User: The target is small ribosomal subunit protein cS23 from Euglena myxocylindracea, and the starting design is a 94-residue minibinder.

Target: MQKFVWKVVCLENKIAICLDQQLADKTSPVTEYFFWPQSDAWDELNKLLESKPWITLSNRIFVLNILTDLINYWDEKKSFDQSDWPLLKEKFPDVVFIYIK

Starting design: SEILDRLLEKAKNAKMSQELALVHARLRIVINRLFRKKRKGEPLTKDEREKLKKVLKEMRKRFREFRKKEGKKNAGMIKEIMKQLKSYKRRLLN

This is the structural model for those sequences.
Amino acid sequence: MQKFVWKVVCLENKIAICLDQQLADKTSPVTEYFFWPQSDAWDELNKLLESKPWITLSNRIFVLNILTDLINYWDEKKSFDQSDWPLLKEKFPDVVFIYIK
Amino acid sequence: SEILDRLLEKAKNAKMSQELALVHARLRIVINRLFRKKRKGEPLTKDEREKLKKVLKEMRKRFREFRKKEGKKNAGMIKEIMKQLKSYKRRLLN
């Protein structure tokens, strides 16, 4: 079974989002980074994942629903500060958040 | 969206259920952003209005195809979902 992990770089007034594939103890990139809300990252990531024939529709729907929840939460807050970390890990336990100070 | 998730679990056509779920995920992004703008009193742009219309049209198309295959099965849940889609259009596009 394929396992995918969203990575989110928390930036000022935006987030950068990419998908990695987890293989045993290593991860490998599936996508490059896309920015929200300055670009339509959801649509770009959906199109990119659709173009990859080894990604099942079931897995694509699963990861895109997580992405939807993440983006909608970010749109409500407009920032993911490091002080939000405990709540972010509770809401999105399978998402890796990266902070740049 | 909870009602839709329950409907899709009961459906026998996995491919149609998955396709509907994908369009629904896209709809959730669009409607959340636009309702947020409306709560702030911000007008929707022409592009935002067209994107909403396109996603709602695709959602209704996929749902009609799904309903056609289901026949009278789950008619109550289907009716509620169609009502929700009409409500989104009315509340956001006036």

How do they fit together?

Model: Mainly through binder helix 2. Its Q18 and L22 lie against target I61, R26 against target W42, and I29 against target W42, T68 and I71. Binder R28, R33, R36 and R39 pair with an acidic stretch comprising target D69, D75 and E76. All structures and outcomes here are computed predictions, plausible but unconfirmed by measurement.

User: Taking that as the template, our running best, what does A25L/I29N/N32T do?

Model: It is predicted to be very harmful, leaving no reliable binding pose. In the template, binder A25 just grazes the target, I29 covers a largely nonpolar patch, and N32 hydrogen-bonds to target N72. Leucine may crowd the interface and asparagine may suit that patch poorly, but their effects cannot be separated.

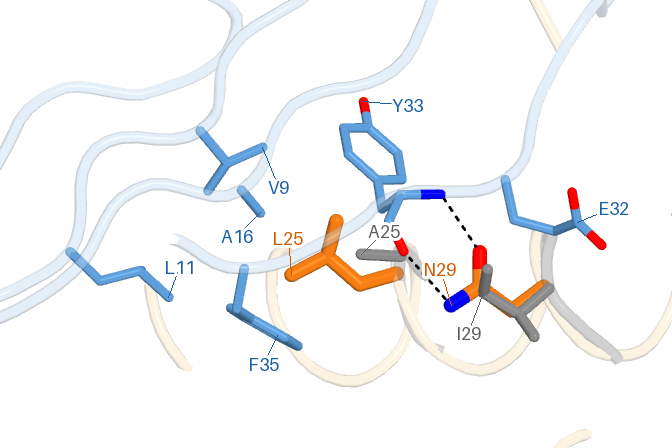
I29N and A25L near target V9, Y33 and F35, with the old binder overlaid on the new pose, old side chains gray, new ones orange and target residues blue. The close-ups each come from a single predicted structure, whose polar contacts are dashed; only those that persist from model to model count as bonds in the text.

User: What about R28K/L56F?

Model: This candidate is predicted to bind much more weakly, and its placement is uncertain. Binder R28 normally engages both N65 and D69 of the target. Lysine keeps the charge but lacks arginine's branched hydrogen-bonding group. Binder L56 has no lasting target contact, though phenylalanine there could disturb the fold.

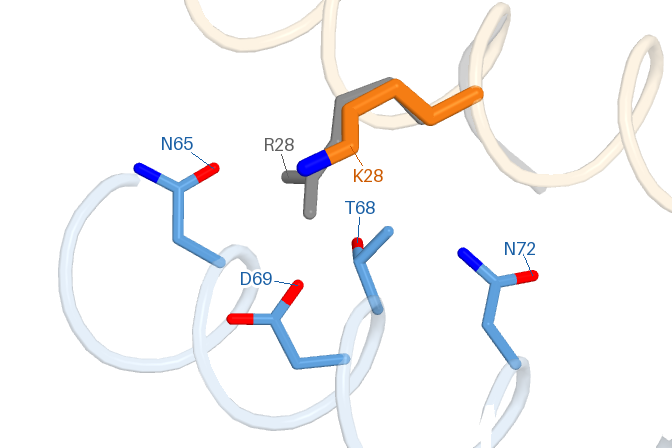
R28K beside target N65, T68, D69 and N72.

User: And R28N/I29V/R39G?

Model: Together they are predicted to destabilize the complex greatly, and no clear docking emerges. The mutations remove the charges that pair with target D69 and E76 and shorten the side chain facing target W42. Glycine may also loosen the helix.

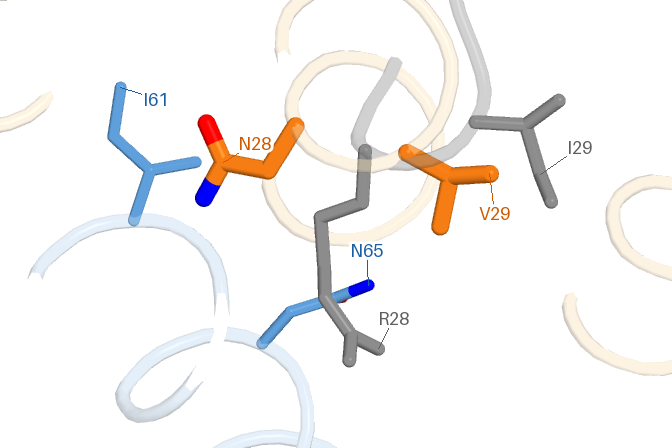
R28N and I29V near target I61 and N65, with the old binder overlaid on the new pose.

User: How does L22Y/A25Q/I29Q fare?

Model: Much weaker binding is predicted, with no dependable pose. Binder L22 and I29 offer nonpolar surfaces to target I61 and W42, respectively. More polar replacements, along with extra bulk at binder position 25, plausibly spoil that fit.

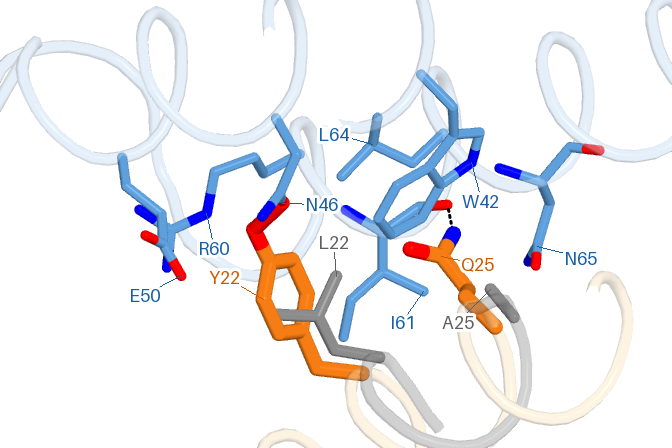
L22Y and A25Q among target W42, R60, I61, L64 and N65.

User: What happens with R26Y/I29W/R33E?

Model: It is predicted to bind much more tightly and becomes the template. Binder Y26 retains target W42, adds packing against N46 and L64, and hydrogen-bonds to E50 and R60. Binder W29 keeps isoleucine's partners and reaches target W36. R33E gives up contact with target W36 and a salt bridge to D75, and trades likely repulsion from target K78 for repulsion from D40. Broader aromatic packing may explain the gain, but no mutation is isolated.

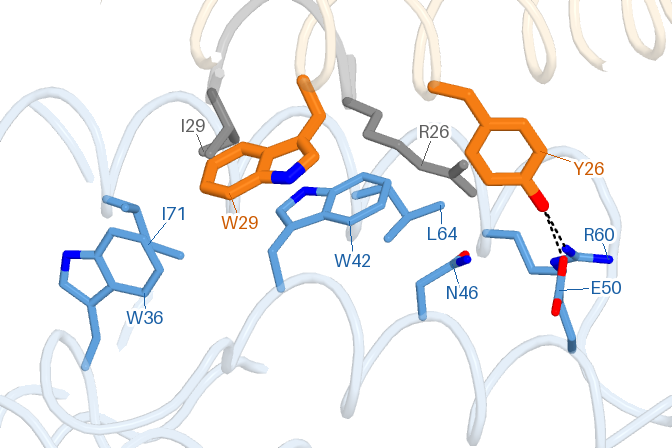
I29W and R26Y with target W36, W42, N46, E50 and R60.

User: From there, what about W29I/R62K/E80D/Q84R?

Model: This set is predicted to be helpful and is carried forward. The restored I29 touches target W36, W42 and I71, but not T68. The binder shifts: its R6 pairs with target D40, M16 meets target L57, and Q18 hydrogen-bonds to target S58, while Y26 leaves target N46, R60 and L64. The other mutated residues make no steady target contact, so the cause of the shift is unclear.

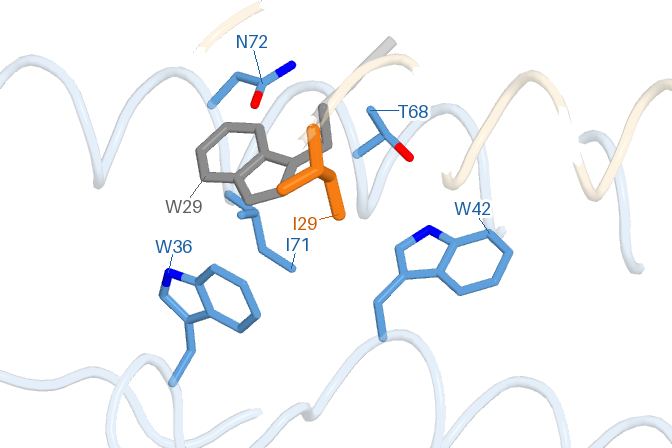
W29I near target W36, W42, T68 and I71, with the old binder overlaid on the new pose.

User: What does E19R/A25S do?

Model: It is predicted to be strongly destabilizing, and the binder cannot be placed reliably. Binder E19 only brushes target L57, and A25 bonds to target T68 through backbone, so the contacts explain little. Serine's polarity or the charge reversal could be responsible.

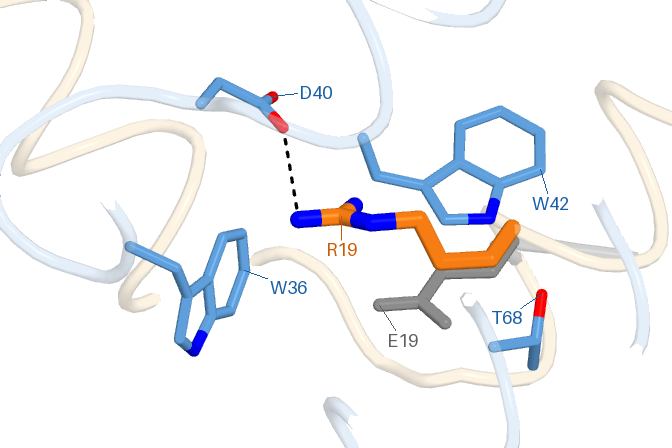
E19R with target W36, D40, W42 and T68, the old binder overlaid on the new pose.

User: And Q18W/R28H/R36K?

Model: The prediction is far weaker binding, without a trustworthy pose. In the template, binder Q18 hydrogen-bonds to target S58, R28 pairs with target D69, and R36 with target D75 and E76. The replacements probably cannot reproduce that polar network.

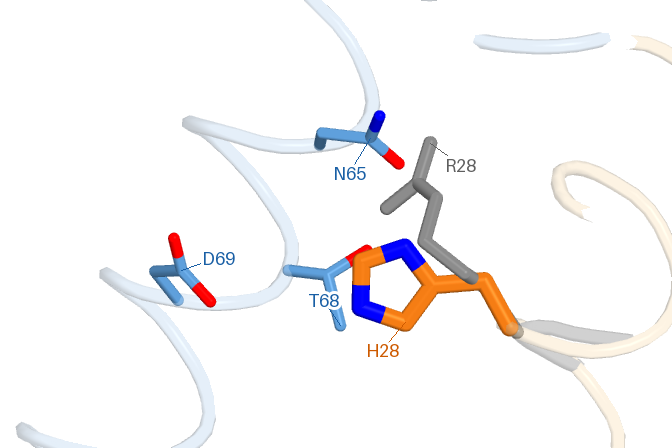
R28H near target N65, T68 and D69, with the old binder overlaid on the new pose.

User: How about M16N/Y26R?

Model: The pair is predicted to stabilize the complex slightly, making it the template. Binder N16 loses most of methionine's contact with target L57. The restored R26 stays against target W42 and replaces tyrosine's hydrogen bond to target D40 with a salt bridge, which may outweigh that loss. Binder I29 also regains target T68.

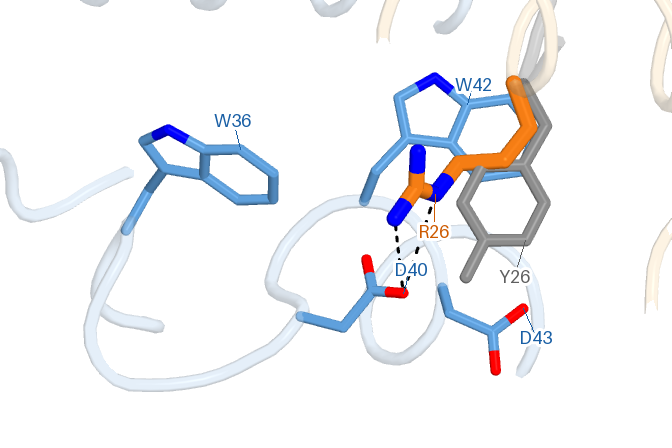
Y26R beside target W36, D40, W42 and D43.

User: What comes of A25Y/R26W/R36Y?

Model: These mutations are predicted to do substantial harm, and the docking becomes uncertain. They remove the arginines paired with target D40 and D75, and put a large ring where binder A25 sits against target W42, probably with little room to spare.

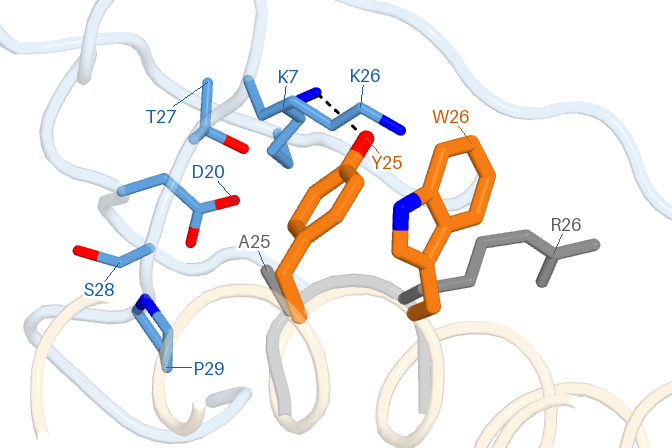
A25Y and R26W near target K7, D20 and P29, with the old binder overlaid on the new pose.

User: And I29V/E33K?

Model: It is predicted to be harmless but no real gain, so the template stays. The shorter V29 keeps target W36, T68 and I71 while losing W42. New salt bridges from binder R6 and R26 to target D43 may compensate. Binder position 33 has no steady partner with either charge.

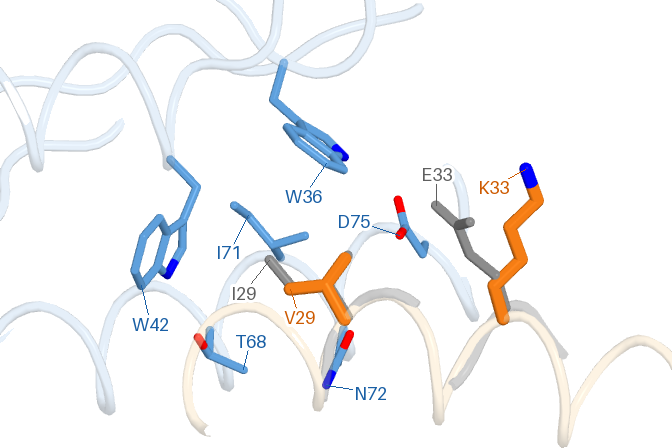
I29V and E33K with target W36, W42, I71 and D75.

User: What does Q18L/R28M change?

Model: This candidate is predicted to bind far more weakly. Binder L18 still rests on target L57 and I61 but cannot hydrogen-bond to S58. Binder M28 loses the bonds to target N65 and D69 and only skims T68 and N72. Nonpolar side chains seem poor substitutes at one or both sites.

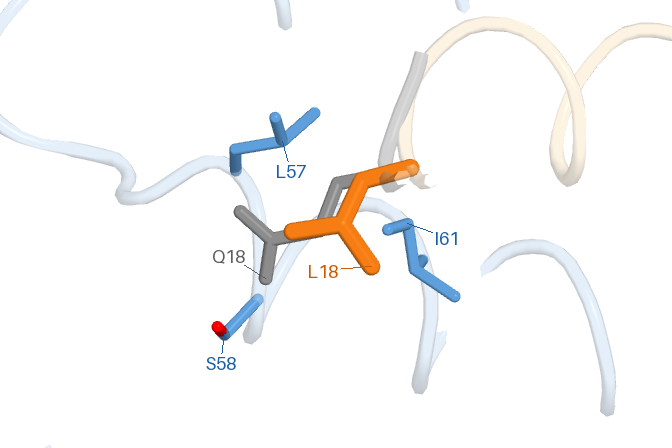
Q18L beside target L57, S58 and I61.

User: And with K72D added, as Q18L/R28M/K72D?

Model: Again the complex is predicted to be much less stable than with the template. The same polar bonds disappear, and binder position 72, in a loop, makes no lasting target contact either way. New bonds from binder N32 and R36 to target E76 apparently cannot compensate.

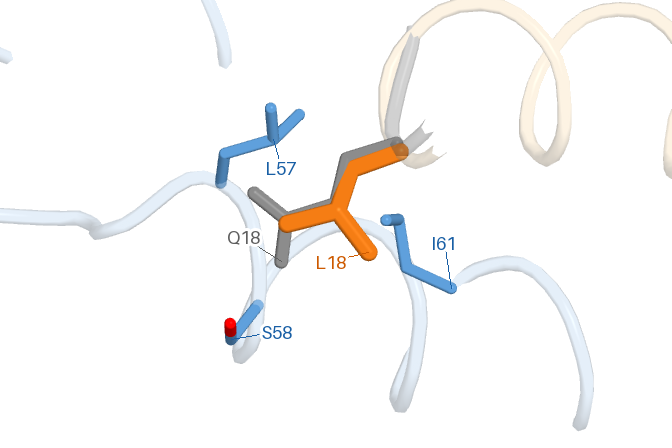
Q18L in this candidate, with target L57, S58 and I61.

User: What about H24F/V30A/R60M/R84Q in the binder?

Model: Predicted binding is essentially unchanged, and the template is kept. None of these positions steadily touches the target before or after, which probably explains the tolerance. Binder N32 and R36 gain polar contacts, while R28 loses its bond to the backbone of target N65.

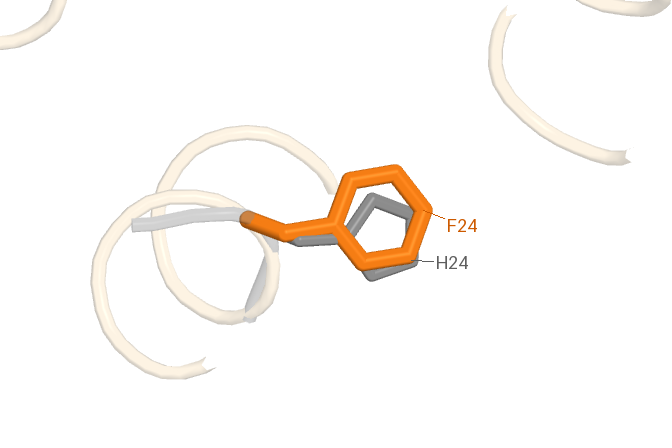
H24F, with no target residue close enough to draw.

User: How does R26V/I29M/E33W do?

Model: It is predicted to be highly harmful, with no convincing pose. Valine cannot keep binder R26's salt bridge to target D40, methionine may fit the nonpolar patch differently, and tryptophan adds bulk where E33 has no steady partner. Any of these could contribute.

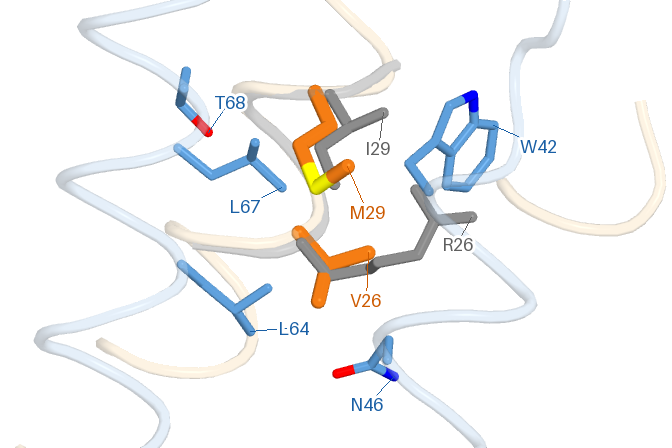
I29M and R26V near target W42, L64 and T68, with the old binder overlaid on the new pose.

User: Which design is best overall, and what does this target want?

Model: The template reached with M16N/Y26R is best, and is predicted to bind much more tightly than the start. Its net mutations are M16N/R33E/R62K/E80D/Q84R. None makes a substantial target contact, so the gain may come indirectly, through how the binder sits.

Final design: SEILDRLLEKAKNAKNSQELALVHARLRIVINELFRKKRKGEPLTKDEREKLKKVLKEMRKKFREFRKKEGKKNAGMIKDIMKRLKSYKRRLLN

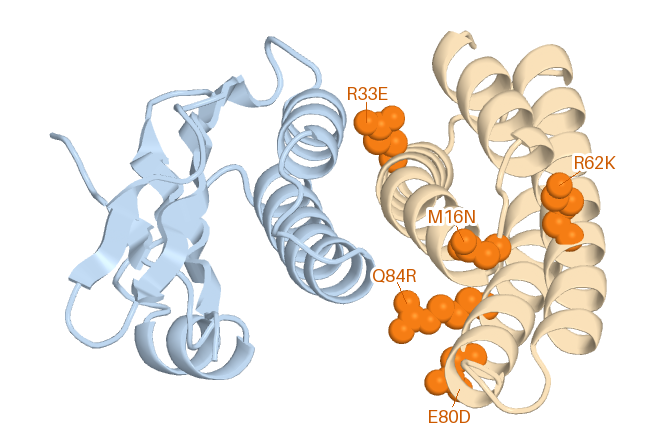
The final complex, with the target pale blue, the binder pale orange and side chains that differ from the start as orange spheres.

The predictions favor a helix with a nonpolar center and polar edges. Binder L22 covers target L57, I61 and L64, a small A25 sits against target W42, and I29 meets target W36, W42, T68 and I71. Position 29 appears to want a hydrophobic side chain, with valine and tryptophan tolerated in some combinations.

Around that center, binder Q18 hydrogen-bonds to target S58, N32 rests on target N72, and R28 engages target N65 and D69. Positive side chains meet the acids at either end: binder R6, K10 and R26 at target D40 and D43, and binder R36 and R39 at target D75 and E76. Tyrosine is also workable at binder position 26.

The predictions argue against replacing binder R28, enlarging A25 or making position 29 polar. Every candidate that does so has much weaker predicted binding, although each carries other mutations too.